Substitutions in a minibinder against a peptidase A2 domain protein

The starting design is an 80-residue helical minibinder, and its target is a peptidase A2 domain-containing protein from a Dehalococcoidia bacterium.

Target sequence: MGQFRISIEVANPADGRFTPVETLVDTGAYYTMLPSSLLESLGLTPSREMRFRVADGSAQTWGVGQALFRIDGLETYSPVAFGPDGVFLLGAVTLEELALIADTTNKRLVPAEEVPAVGVRLAGSDG

Starting design: SILRALSALFAALGRKGYAYRFDPDLQRRFDRFQAAYRELVRFIRRNPDFRRDPEFYRLLDRVKAAADDYNRAYDRAAAQ

Here is the predicted structure of the unmutated complex.
């Protein structure tokens, strides 16, 4: 399967204190989703509610707030869904905001500028 | 690099506006800026010769316009 886990950092923009969090990289998820209890413990609060379509086709409503995310020294300000316990998903919006691409073969995140679009093979390459 | 510079701009505007995160108008304008930024990033990812493509400059202008729109709304809110 093409999913993998990566450690990221998340912070409340009000204090900028980053906390490491292990997430599943899931480019099928639009918003990054972290447990509501974790986000609330960082002092984050939802600022709006949004409807999401879940895997069974039904719609659910989740609180959405904003957080700082840092991955490999790259930082962004990203929406984050306040999800159920045990759900740690790194979504497409956050990855695009950091200009990162998921390399599912090598199970890592790479800067979009470093991934050749012309078909240069990545096998045997670190970059 | 241009993507690093754009990412830094995006993060800076987000941090700047965090105090107004409950303002629906500012949040809506930030969402438009985010959408424009994401479209530009996707274009760059798909087009290695993006600097020679007029579409790149059109998309970049849209990002700048959305950022300016957000900043004007921010300045109005901060002046109240």

Nothing here is measured: the structures and the effects on binding are all computed predictions.

The binder rests its first two helices against the target. On helix 1, Phe10 and Tyr18 meet the target's Tyr77, Arg15 forms a salt bridge with target Glu75, and the N-terminus hydrogen-bonds to target Glu113. On helix 2, Phe30 also meets Tyr77, while Gln34, Tyr37, Arg38, Val41 and Arg42 face the target's stretch from Glu96 to Ala99. Each step alters the current lead, the best design so far.

Step 1. Per the model, G14H moves binding sharply downward from the starting design. The binder's Gly14 only grazes target Tyr77, and with histidine there the binder cannot be placed reliably. Glycine has no side chain, so it probably lets helix 1 approach a surface with no room for a ring. Gly14 stays.

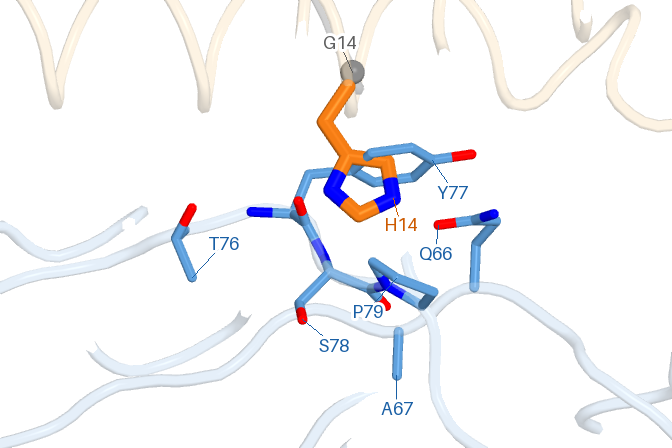
G14H overlaid on the earlier pose, with the old residue gray, the new one orange, and target residues including Thr76, Tyr77 and Pro79 blue. Here and below, any dashes link polar atoms that lie close in one sampled model; some don't hold up in repeat predictions, and the text doesn't count them.

Step 2. With V41M and K64E together, predicted affinity increases greatly. On binder helix 2, Val41 touches only target Ala99, whereas the longer Met41 also reaches Glu97 and Leu98. The binder's Arg45 trades target Ile101 for Glu96 and Ala99, and its Arg4 gains a hydrogen bond to the backbone of target Gly73. Position 64, on helix 3, makes no lasting contact either way, so methionine is the likelier cause, though the pair is not separated. Both substitutions enter the current lead.

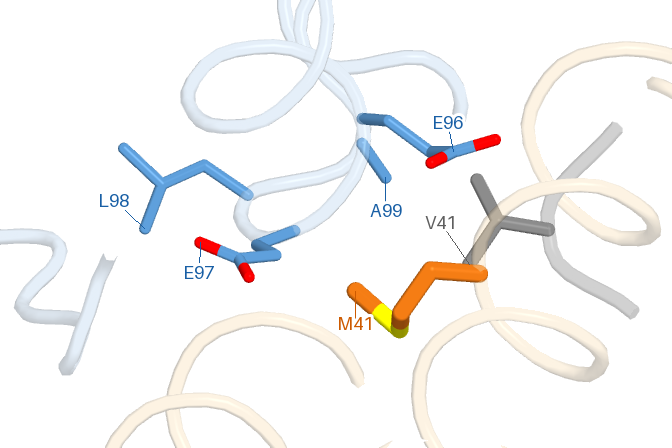
V41M beside target Glu96, Glu97, Leu98 and Ala99.

Step 3. For G17Q, the computed result is a large gain in binding over the current lead. Neither residue at this helix 1 position holds a contact with the target. Elsewhere, binder Arg38 leaves target Tyr30, Val93 and Glu96 for a salt bridge with Glu97. Glutamine favors a helix more than glycine does and may steady this one, but local contacts do not explain the gain. Gln17 is carried forward.

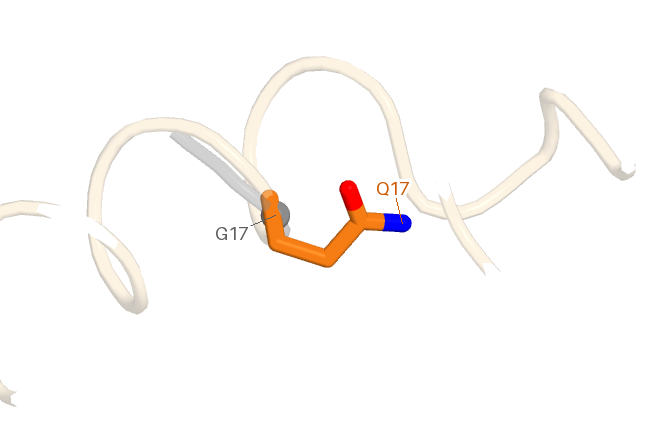
G17Q, with no target residue near enough to draw.

Step 4. According to the prediction, the K16R variant binds about as well as the current lead. Both side chains are positive, and neither engages the target from this spot on helix 1. The binder keeps Lys16.

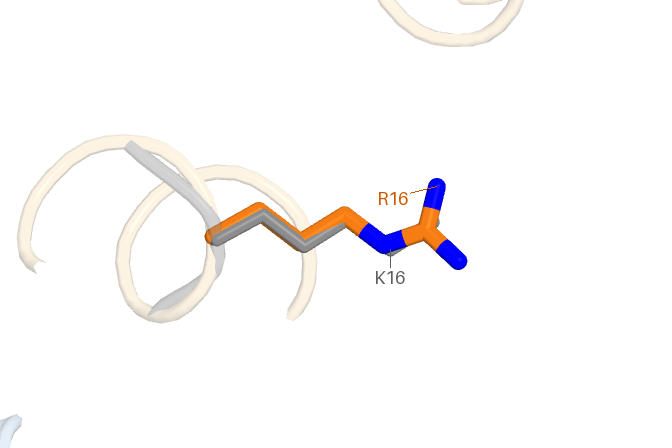
K16R, with no target residue within drawing range.

Step 5. D49Y appears in the model to have little effect on binding. Asp49, in the binder's loop after helix 2, has no regular partner, while tyrosine leans on target Ala117. A contact at the rim of the interface may simply be worth little, and the substitution is not kept.

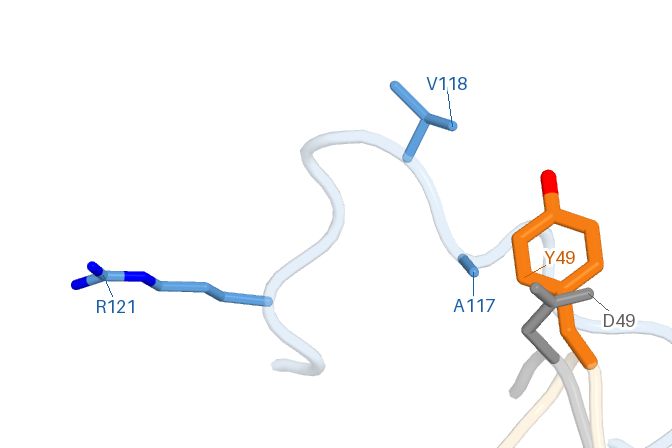
D49Y near target Ala117, Val118 and Arg121.

Step 6. The predicted binding outlook for D49N is likely neutral. Asparagine also picks up target Ala117. Two quite different replacements now remove the negative charge without consequence, suggesting a tolerant position. The current lead retains Asp49.

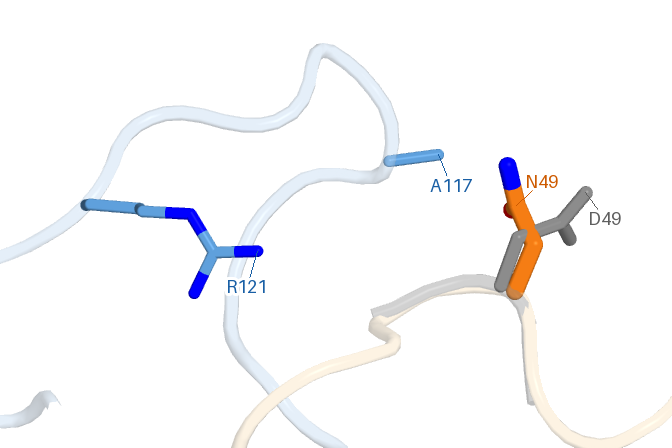
D49N near target Ala117 and Arg121.

Step 7. After Y18M, modelled binding falls far below that of the current lead. The binder's Tyr18 spans target Pro13, Ala14 and Tyr77, but methionine holds only Pro13. A broad, flat ring seems better able to bridge this loop and strand, and new contacts between binder Ser7 and target Glu75 do not compensate. Tyr18 stays.

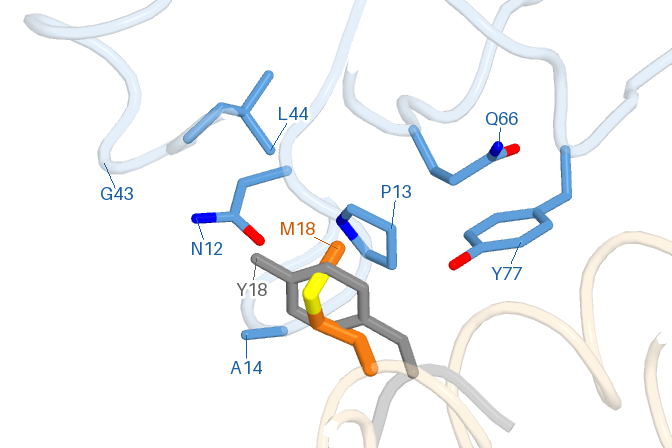
Y18M among target residues including Pro13, Ala14 and Tyr77.

Step 8. The Y37H variant's predicted affinity decreases greatly. Binder Tyr37 lies against target Glu97 and hydrogen-bonds to its backbone, while histidine hardly reaches that residue. The shorter side chain probably cannot put a hydrogen-bond donor where tyrosine puts its hydroxyl. The substitution is dropped.

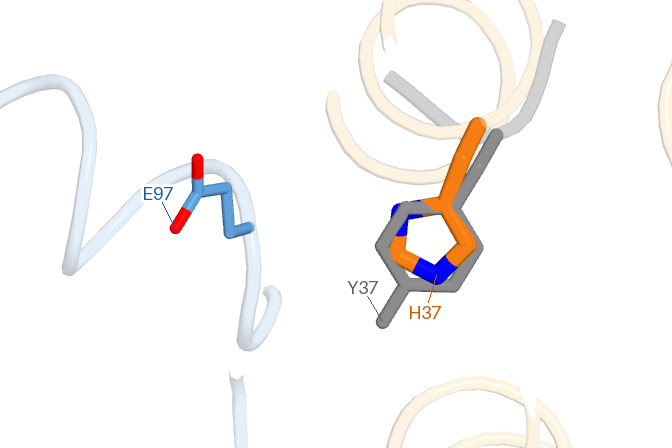
Y37H next to target Glu97.

Step 9. For Q34K, the computed result is a heavy loss of binding. In the current lead, Gln34 only brushes target Glu97, and the lysine variant has no dependable placement. A positive charge near a glutamate looks attractive, so the contacts do not explain this. Repulsion from the binder's own Arg38, one turn away, is a possibility. Gln34 remains.

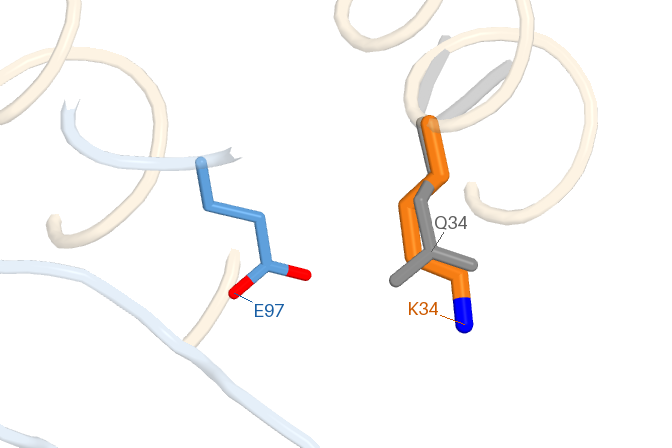
Q34K overlaid on the earlier pose, beside target Glu97.

Step 10. The M41Y variant is predicted to bind much worse than the current lead. Tyrosine keeps target Ala99 but exchanges Glu97 and Leu98 for Glu96 and Ala112. The whole binder shifts, and its Phe10 comes off target Tyr77. The rigid ring probably cannot fit where flexible methionine does, and Met41 is retained.

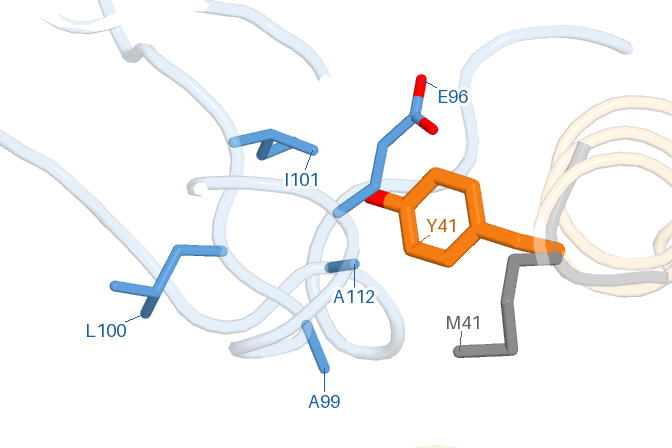
M41Y, with the old binder overlaid on the new pose, near target Glu96, Ala99 and Ala112.

Step 11. F30I appears to impair modelled binding severely. The binder's Phe30 rests against target Tyr77, whereas isoleucine finds no stable contact. Binder Arg45 also loses a hydrogen bond to the backbone of target Leu100. Being hydrophobic is apparently not enough here without the ring's reach. Phe30 stays.

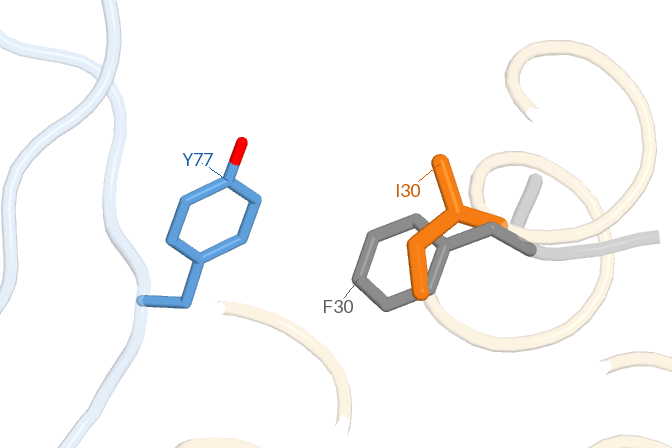
F30I beside target Tyr77.

Step 12. The predicted outlook for M41I with R51E is likely negative, by a wide margin. Like the original valine, binder Ile41 touches only target Ala99. In the binder's loop, Arg51 has a salt bridge with target Glu113 that the like-charged Glu51 cannot make. Either loss could account for the result, and neither substitution is kept.

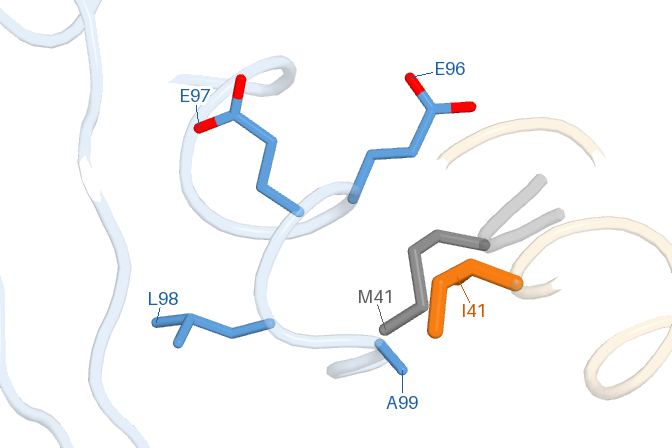
M41I beside target Glu96, Glu97, Leu98 and Ala99.

Step 13. Per the model, I2V with R15T sends binding steeply downward. In the current lead, Ile2 only skims target Glu113, while Arg15 lies against target Leu68 and pairs with Glu75. The variant yields no trustworthy arrangement of the complex. Short, uncharged threonine is the stronger suspect, but the two effects cannot be separated. Both substitutions are discarded.

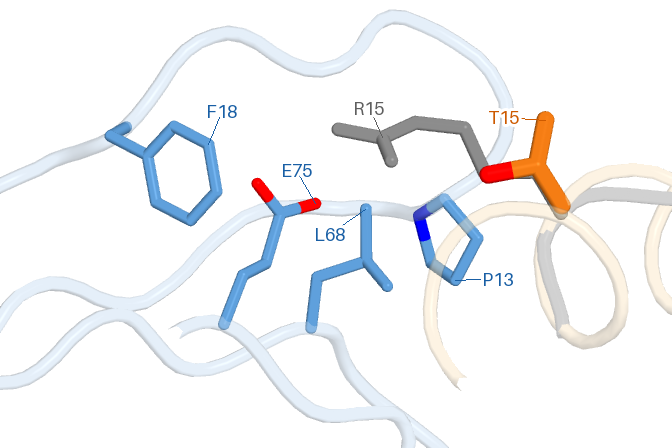
R15T overlaid on the earlier pose, near target Pro13, Phe18, Leu68 and Glu75.

Step 14. With R15Q and D53E, predicted affinity decreases. Binder Gln15 keeps target Leu68 and adds packing and a backbone hydrogen bond at Pro13, but the Glu75 salt bridge is gone. Binder position 53 has no steady partner before or after. Together with the previous step, this suggests that charge matters at position 15, although neither step changes it alone. The current lead stands.

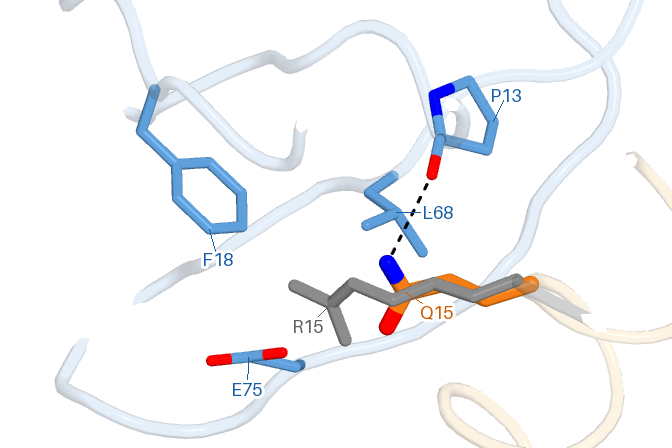
R15Q near target Pro13, Phe18, Leu68 and Glu75.

Step 15. For Y37N, the computed result is a large loss of binding. Like histidine, asparagine gives up the backbone hydrogen bond and nearly all contact with target Glu97. The binder also moves, breaking the salt bridge from its Arg15 to target Glu75. Polarity without tyrosine's length seems insufficient, and Tyr37 stays.

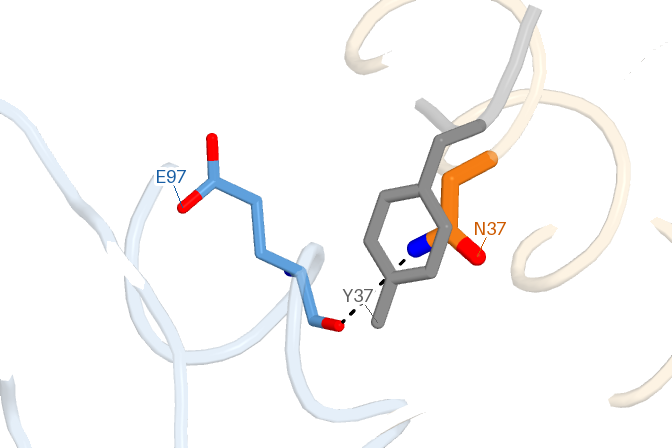
Y37N next to target Glu97.

Step 16. According to the prediction, the S7P variant binds much like the current lead. Binder Ser7 lightly touches target Leu74, Glu75 and Leu98. Proline settles against Leu98, while the binder's Leu3 and Arg4 lose some contacts. Proline may disturb the start of the helix enough to cancel its own packing. Ser7 is kept.

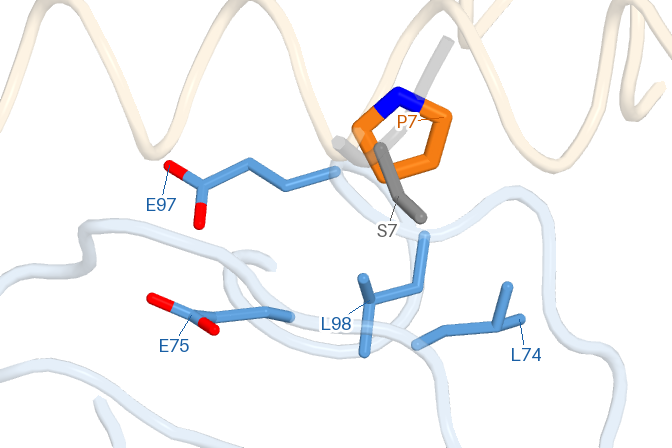
S7P among target Leu74, Glu75, Glu97 and Leu98.

Step 17. L3V appears to improve binding in the model. Valine preserves leucine's packing against target Ala99 and Glu113, along with the hydrogen bond from its own backbone to Glu113, and swaps target Pro111 for Leu74. The compact side chain may seat the start of helix 1 more snugly. Val3 joins the current lead.

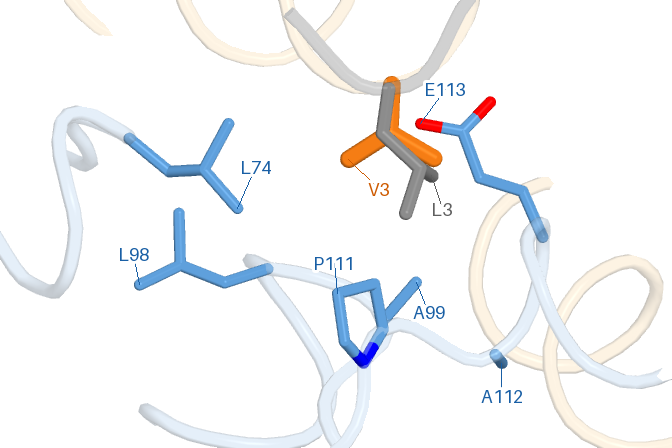
L3V among target residues including Leu74, Ala99, Pro111 and Glu113.

Step 18. The computed binding outlook for R4Y is likely neutral. Tyrosine still lies on target Leu74 but lacks arginine's hydrogen bond to the Gly73 backbone. That bond may contribute little, or the ring may make up for it. The binder keeps Arg4.

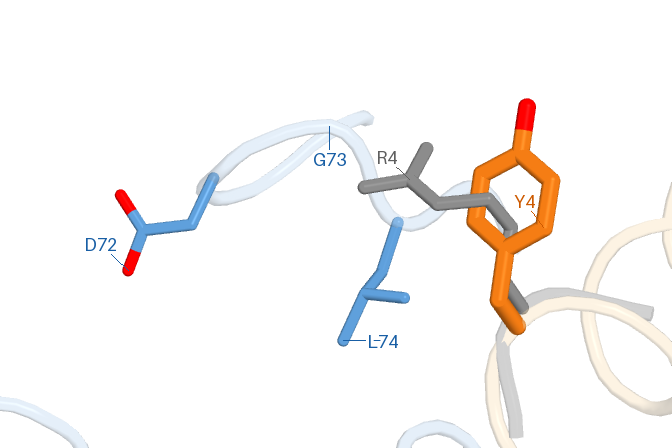
R4Y near target Asp72, Gly73 and Leu74.

Step 19. After V3S and R38Q, modelled binding drops far below that of the current lead. No reliable placement emerges. Serine removes the hydrophobic side chain facing target Leu74 and Ala99, and glutamine removes the charge that pairs with target Glu97. Either or both could be responsible, and neither is adopted.

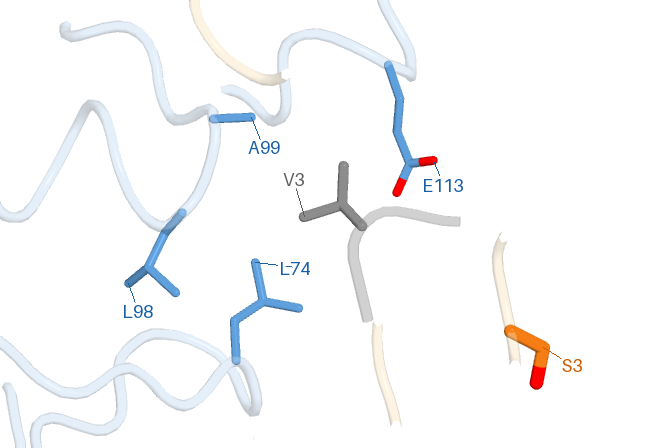
V3S overlaid on the earlier pose, near target Leu74, Leu98, Ala99 and Glu113.

The best design overall comes from step 17 and carries L3V, G17Q, V41M and K64E. It is predicted to bind far better than the starting design, and its interface is modelled with confidence.

Final design: SIVRALSALFAALGRKQYAYRFDPDLQRRFDRFQAAYRELMRFIRRNPDFRRDPEFYRLLDRVEAAADDYNRAYDRAAAQ

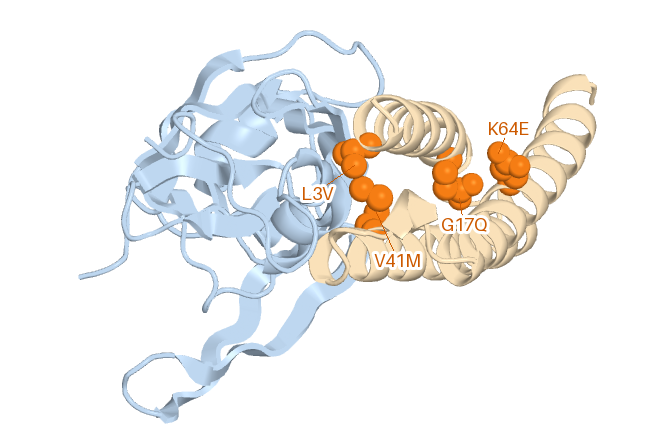
The final complex, with the target pale blue, the binder pale orange, and side chains that differ from the start as orange spheres.

For this target, the predictions favor aromatic rings around its Tyr77, supplied by the binder's Tyr18 and Phe30 alongside the untested Phe10. Along target Glu97 to Ala99, they favor tyrosine at binder position 37, long enough to reach the backbone, and flexible methionine at 41. Compact, hydrophobic valine suits position 3. Glutamine is much preferred to glycine at 17, even without a direct contact.

The favored design also answers the target's glutamates with arginines: binder Arg15 pairs with Glu75, Arg38 with Glu97, Arg42 with Glu96, and Arg51 with Glu113. The evidence here is softer, since Arg42 is never varied and the others change only alongside a second substitution.

Binder positions 4, 7, 16 and 49 tolerate the replacements tried. The predictions argue against histidine in place of Gly14, lysine at 34, tyrosine at 41, shorter polar residues at 37, and giving up the rings at 18 or 30.